Biochemist: The target is a bacterial NADPH-dependent FMN reductase-like domain-containing protein: MERTNNQPVYVVAICGSLRKGSSTHAALQIALAAAKEAGAEVELLELGEYELVFQGSVANESDYPPGVFKLREKVKRAQGILLGSPEYHGSFSGVLKSALDLMGFDEFENKVIGLIGVSGGRMGATNALSMLRTVGTALHAWVVPKDASIPNSSQAFDAEGNLRDPELAARVKAVGKQVTEFAALRNST

The starting minibinder is: SEKNKKLVNEILVMLIIAARMYKMMLESDEAPKEADLENYKSRYKDLGKDFKKAKPEDEDAAKKMKKIRKLLKKVKKKIAKLEEKLAKS

A model of the two together, with the target as the first chain:
Amino acid sequence: MERTNNQPVYVVAICGSLRKGSSTHAALQIALAAAKEAGAEVELLELGEYELVFQGSVANESDYPPGVFKLREKVKRAQGILLGSPEYHGSFSGVLKSALDLMGFDEFENKVIGLIGVSGGRMGATNALSMLRTVGTALHAWVVPKDASIPNSSQAFDAEGNLRDPELAARVKAVGKQVTEFAALRNST
Amino acid sequence: SEKNKKLVNEILVMLIIAARMYKMMLESDEAPKEADLENYKSRYKDLGKDFKKAKPEDEDAAKKMKKIRKLLKKVKKKIAKLEEKLAKS
Repeated sequence: MERTNNQPVYVVAICGSLRKGSSTHAALQIALAAAKEAGAEVELLELGEYELVFQGSVANESDYPPGVFKLREKVKRAQGILLGSPEYHGSFSGVLKSALDLMGFDEFENKVIGLIGVSGGRMGATNALSMLRTVGTALHAWVVPKDASIPNSSQAFDAEGNLRDPELAARVKAVGKQVTEFAALRNST
Repeated sequence: SEKNKKLVNEILVMLIIAARMYKMMLESDEAPKEADLENYKSRYKDLGKDFKKAKPEDEDAAKKMKKIRKLLKKVKKKIAKLEEKLAKS
């Protein structure tokens, strides 16, 4: 039996909000839908579904809960990674940073990363995006230059979770599409 | 060897990615981000070091290494242009 190895790229989104119905979750779904349209296998990773602990909280590496290894395995398998976060105190969320701290070069080096930020304020999530870009650089990933900042997040989405502003929706979709396209180049022979 | 084939292919693919990302940043009406420039400069340096380890063991590897040399020069020029653009923003 011979399997074809012409598999679609695997793109995961890591949602930096645990809040049910969050704007971060809605934004990532839009980007993932665009990634899927561009040919990716997609998955949104809900950090609350993993039993995560802080990096360094165990005596031996093997003592981490199973959820840590499950998260690492999914991210390691991915060729493209979308990071989405609300802006808290001029940065991205602590829950996202805690998850990122549990991972390293094995999961992220030379991966393609796209960034999406949300903010309740008029100025958007510019600072959160800047900080996430620094993390992606430190992990030796390739961060797509285009990112998406969603201001006024409590009012930005309709009841179905679509962005009301079509230009902003196109930008979020472009991030998802570009992550997929660059990730596909990584898998070319 | 299979190690050399993998190394040559990886360098080539990463430089193609780098060149396309640099083109997007140069063509954008948005100011380039300093963190992206530092990332790309660091990645460029590492790829140059890896390239020194690559060997033209067969015709395919030699052809790809020739393309890698052209891309390294291209990417270096784009890094310089991005530095200029950032300084003006």

Where do they meet?

Structural biologist: Binder helix 1 lies across a hydrophobic patch formed by target W142, P145, F182 and L185, with R186 at its edge. Helix 2 runs past target R133, T137 and the loop around H140, while the binder's connecting loop reaches target R171. Nothing here has been measured: all structures and outcomes are a model's predictions.

Biochemist: What does the first trial, I17V, do?

Structural biologist: It ranks about the same, so the start remains the current lead. On helix 1, isoleucine rests against target W142 and L185. Valine, a carbon smaller, keeps only L185, but binder E10 gains a salt bridge with target R186, which may compensate.

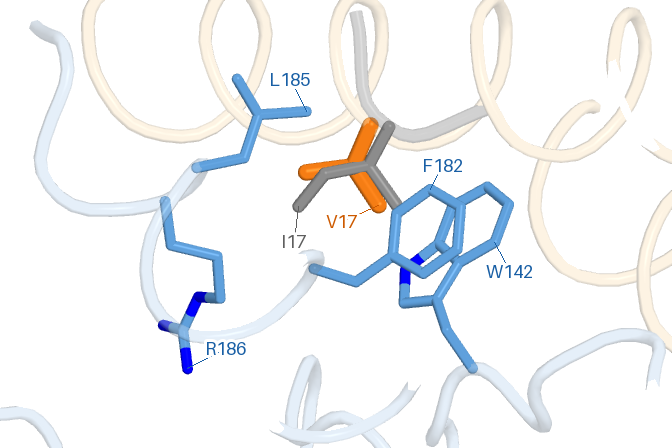
I17V, with the old side chain gray, the new one orange, and target W142, F182, L185 and R186 blue. Dashes in these pictures mark polar contacts in a single prediction; some don't hold up in repeat predictions, and the text doesn't count them.

Biochemist: And M24H with K33W?

Structural biologist: The modelled interface deteriorates sharply. Histidine on helix 1 still meets target F182 but trades Q178 for P145. In the binder's loop, tryptophan removes a positive charge near target R133, along with the salt bridge to target D147. Either that loss or a polar ring in the hydrophobic patch could be responsible.

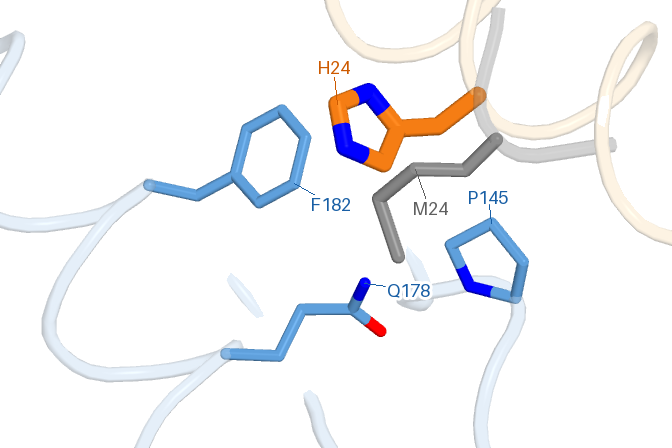
M24H beside target P145, Q178 and F182.

Biochemist: What about M14N with N39Y?

Structural biologist: This pair ranks better and becomes the current lead. Methionine 14 lies against target N110, W142 and R186, whereas asparagine hydrogen-bonds to the latter two. On helix 2, tyrosine keeps the contact with target T137 and the bond to the A141 backbone, and adds packing against H140. Both changes look favorable, but neither can be credited alone.

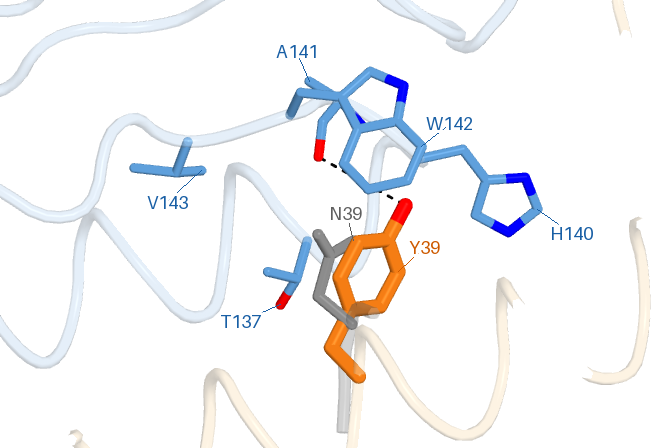
N39Y with target T137 and H140 through V143.

Biochemist: How do N14W and I16R fare on that background?

Structural biologist: They rank worse. Tryptophan still touches target W142 but loses both of asparagine's hydrogen bonds, and binder E10's salt bridge goes too. Position 16 only grazes the target, at L185 before and S188 and T189 after, so position 14 seems the likelier cause.

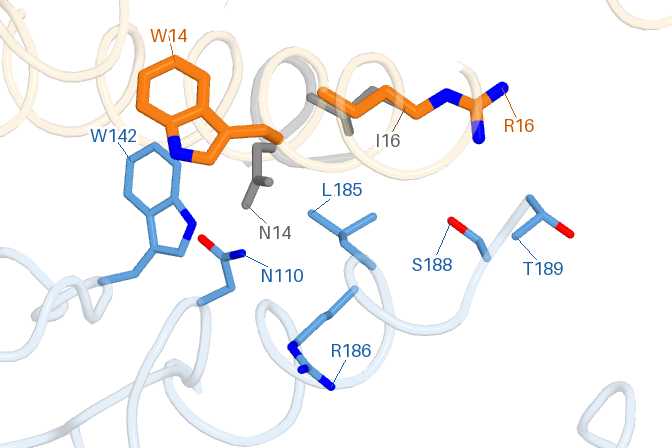
N14W and I16R near target N110, W142, L185, R186, S188 and T189.

Biochemist: What happens with Y40F?

Structural biologist: The ranking hardly moves, and tyrosine stays. Either ring reaches from helix 2 to target W142, suggesting that the hydroxyl adds little in this design.

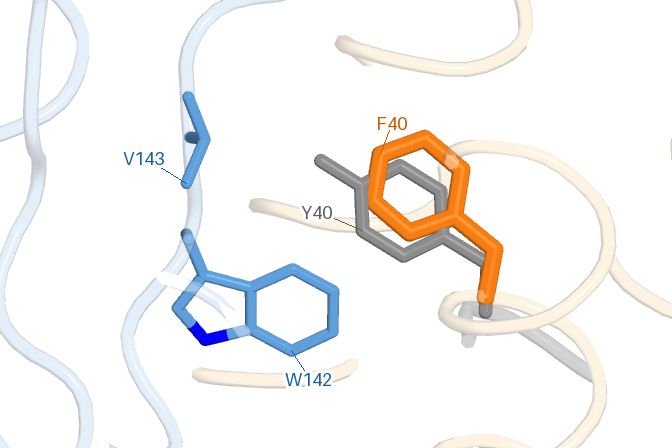
Y40F beside target W142 and V143.

Biochemist: And N14T with E30N?

Structural biologist: That design ranks far worse. Threonine keeps the hydrogen bond to target R186 but loses the one to W142. In the binder's loop, neutral N30 cannot replace glutamate's salt bridge with target R171, and K33 loses its bridge to target D147. These lost polar pairings may together explain the drop.

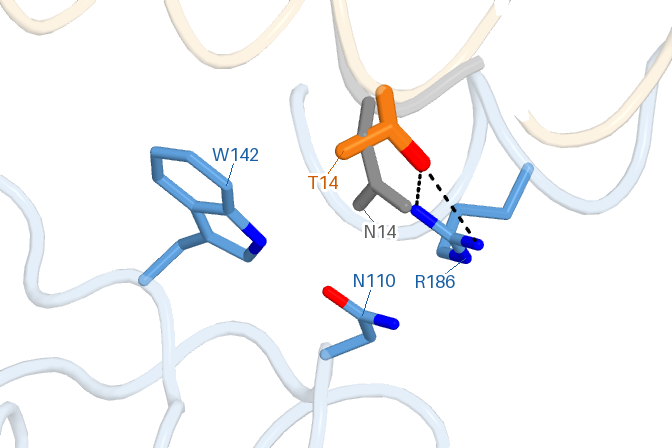
N14T with target N110, W142 and R186.

Biochemist: What comes of N14Y with R43S?

Structural biologist: The modelled interface deteriorates. Tyrosine leans on target W142 without asparagine's hydrogen bonds. On helix 2, arginine bonds to target N110 and lies against W142, while the short serine makes no lasting contact. Either mutation could carry the cost.

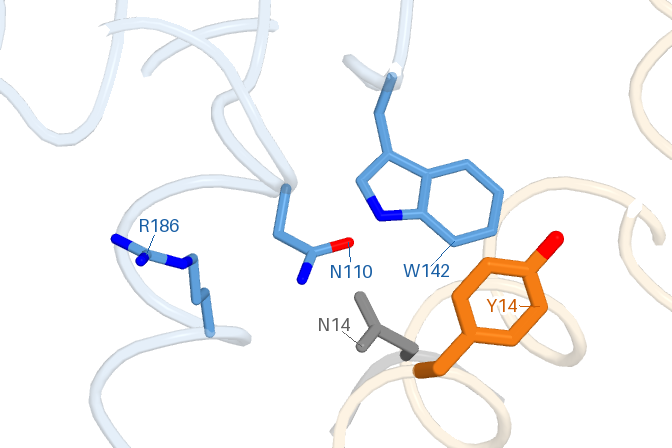
N14Y with target N110, W142 and R186.

Biochemist: How about M25Q?

Structural biologist: The modelled interface improves, and Q25 joins N14 and Y39 in the current lead. Both side chains reach from helix 1 to target P145. Binder Y22 now meets target W142 and binder N14 meets target N110, though other contacts lapse, including N14's bond to target R186. Perhaps an amide suits the rim of the patch, but the contacts give no clear reason.

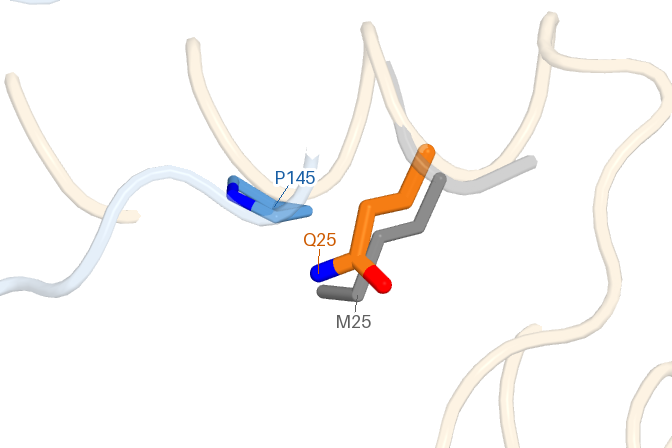
M25Q beside target P145.

Biochemist: What do I17S and Q25E do together?

Structural biologist: They rank far worse. Serine touches target W142 and F182 and bonds to R186, but gives up L185, and binder E10's salt bridge disappears. Glutamate still meets target P145. Removing hydrophobic bulk and placing a charge beside a nonpolar surface are both plausible penalties.

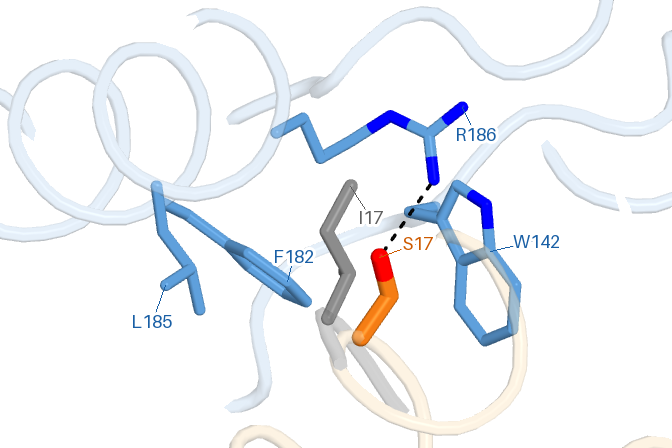
I17S among target W142, F182, L185 and R186.

Biochemist: And M21L with Y39M?

Structural biologist: This combination ranks worse. At the center of the patch, leucine retains target W142, P145 and F182 but misses V143. Methionine 39 keeps target T137 and W142 and adds V143, yet loses tyrosine's packing and backbone hydrogen bonds at H140 and A141. Its side chain is a poor hydrogen-bonding partner, which may matter, though the trial cannot separate the mutations.

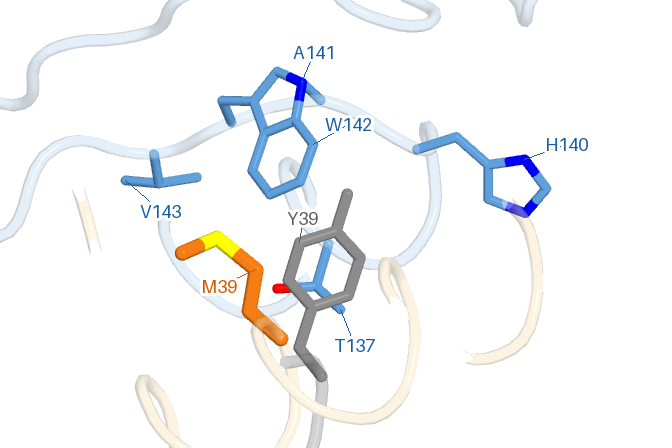
Y39M with target T137 and H140 through V143.

Biochemist: What is the effect of Q25S?

Structural biologist: The modelled interface deteriorates greatly. Serine loses glutamine's hold on target P145, and binder Y39 loses some of its grip on target H140 and A141. Position 25 apparently needs length as well as suitable polarity.

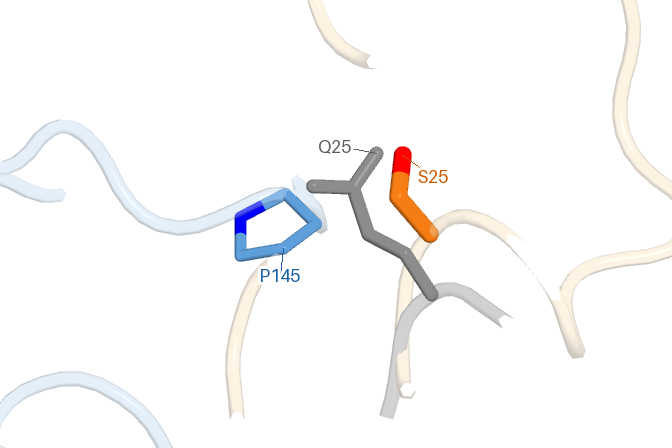
Q25S beside target P145.

Biochemist: And D36L?

Structural biologist: It ranks worse. Aspartate on helix 2 forms a salt bridge with target R133, whereas leucine finds no stable partner. Binder K33 and Q25 also lose their contacts with target R133 and P145, respectively. As a lone mutation, this suggests that the charge pair is useful.

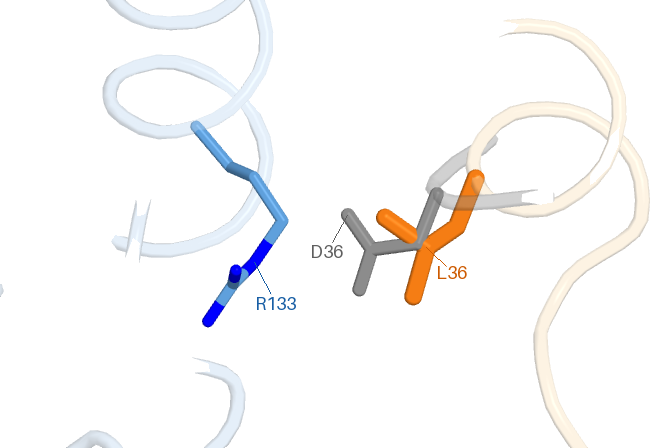
D36L beside target R133.

Biochemist: How does K6S compare?

Structural biologist: It ranks far worse. Neither residue, early in helix 1, holds a contact with the target. Binder I16 and I17 both come away from target L185, so the helix may sit differently, but direct contacts do not explain so large a drop.

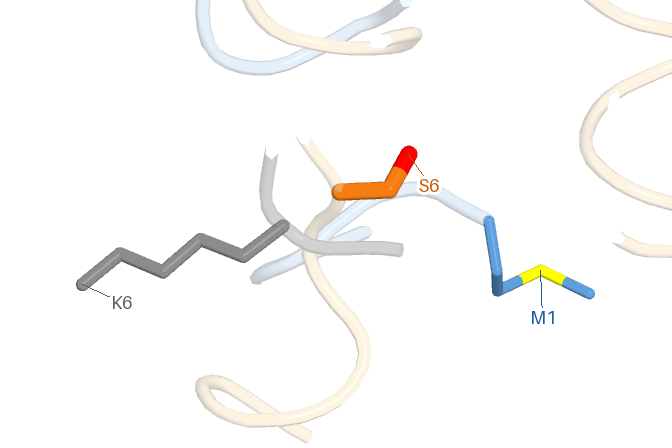
K6S shown with target M1.

Biochemist: What about I17V combined with R43Q?

Structural biologist: The ranking is essentially unchanged, and neither is kept. Valine holds target W142 and exchanges L185 for R186. Glutamine loses arginine's hydrogen bonds to target N110 and the H140 backbone but, unlike the earlier serine, still rests on W142. That packing may be position 43's more important job.

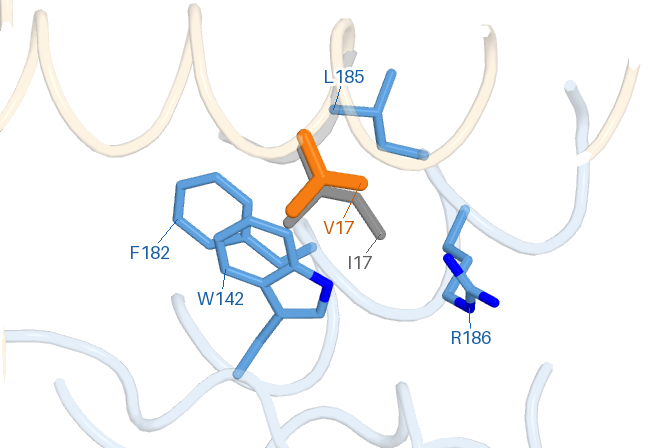
I17V among target W142, F182, L185 and R186.

Biochemist: And S1G with I16L?

Structural biologist: The pair ranks worse. The binder's first residue stays off the interface, and leucine meets target L185 as isoleucine does. Some packing elsewhere lapses, including binder R20 on target L185 and binder Y39 on target H140, but the cause is unclear.

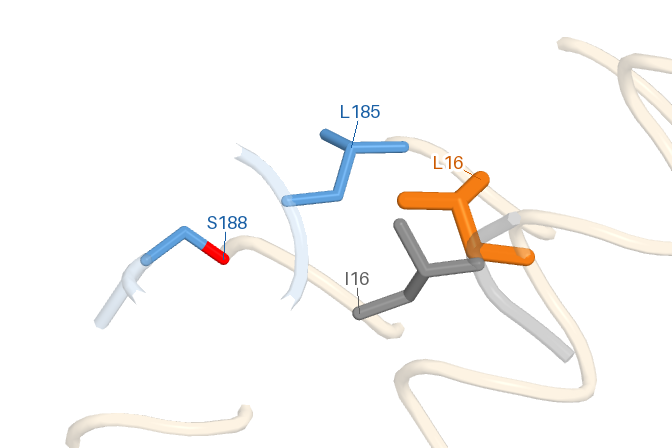
I16L beside target L185 and S188.

Biochemist: What happens with Y22I and K74E?

Structural biologist: The design ranks better, so both enter the current lead. Isoleucine on helix 1 gives up tyrosine's contact with target W142, and position 74, on helix 3, has no regular target partner in either form. Meanwhile binder N14 regains its bond to target R186, and binder M21 and Y40 pick up target V144 and W142, respectively. The benefit looks indirect and could come from either mutation.

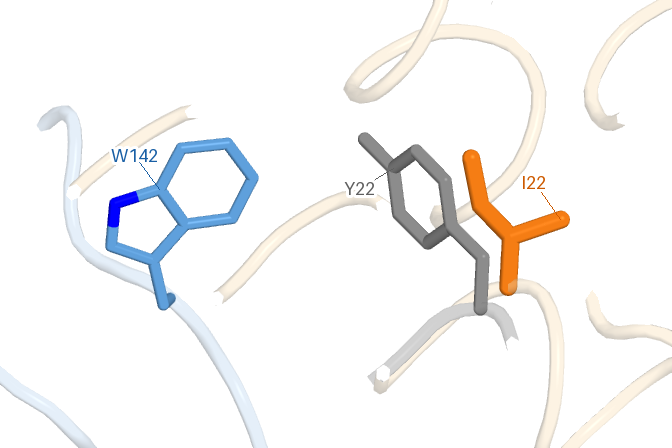
Y22I beside target W142.

Biochemist: How do N14W and Y40R fare?

Structural biologist: The modelled interface deteriorates. Both positions still touch target W142, but asparagine's hydrogen bonds and binder E10's salt bridge vanish, as in the earlier N14W trial. Replacing the ring at 40 with a flexible, charged side chain may add to the cost.

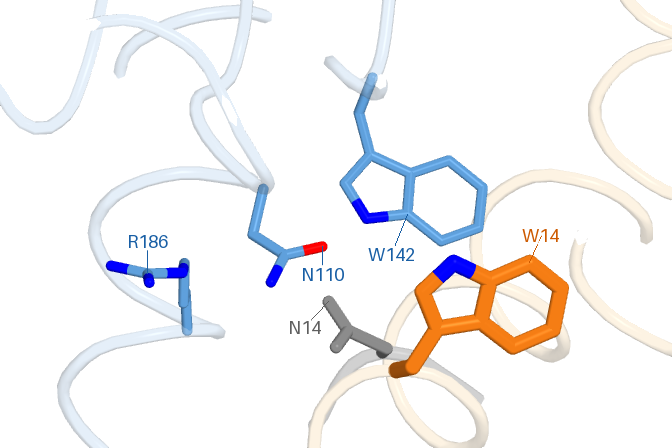
N14W with target N110, W142 and R186.

Biochemist: Which design ranks best overall?

Structural biologist: The one carrying M14N, Y22I, M25Q, N39Y and K74E. It ranks far better than the start, and its interface is predicted with confidence. Its sequence is: SEKNKKLVNEILVNLIIAARMIKMQLESDEAPKEADLEYYKSRYKDLGKDFKKAKPEDEDAAKKMKKIRKLLKEVKKKIAKLEEKLAKS

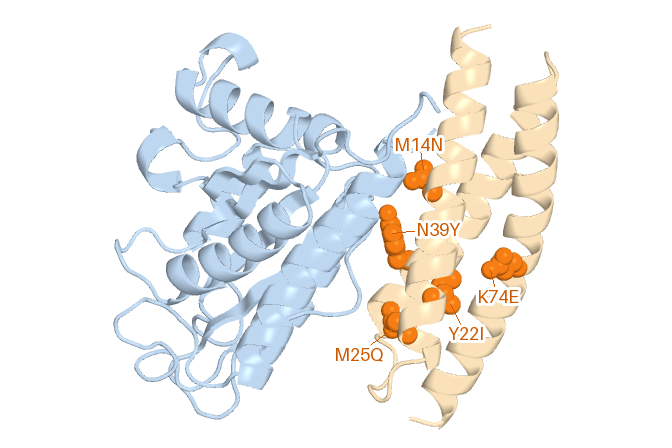
The final complex, with the target pale blue, the binder pale orange, and side chains that differ from the start as orange spheres.

Biochemist: So what does this target want from a binder?

Structural biologist: The predictions favor hydrophobic cover over target W142, P145 and F182, supplied by binder I17, A18, M21, M24 and a ring at 40. Valine serves at 17 and phenylalanine at 40. Binder position 25 does best with glutamine, which is polar, neutral and long enough to reach target P145, and 43 seems to need enough length to meet target W142.

Around that center, they favor matched polar partners: binder N14 bonding to target W142 and R186, binder Y39 against target H140 and A141, and acidic binder residues at 10, 30 and 36 facing target R186, R171 and R133.

Single mutations argue against serine at binder positions 6 and 25 and leucine at 36. More tentatively, since they come from paired mutations, the predictions also disfavor aromatics or threonine at 14, serine at 17, histidine at 24 and losing the acid at 30.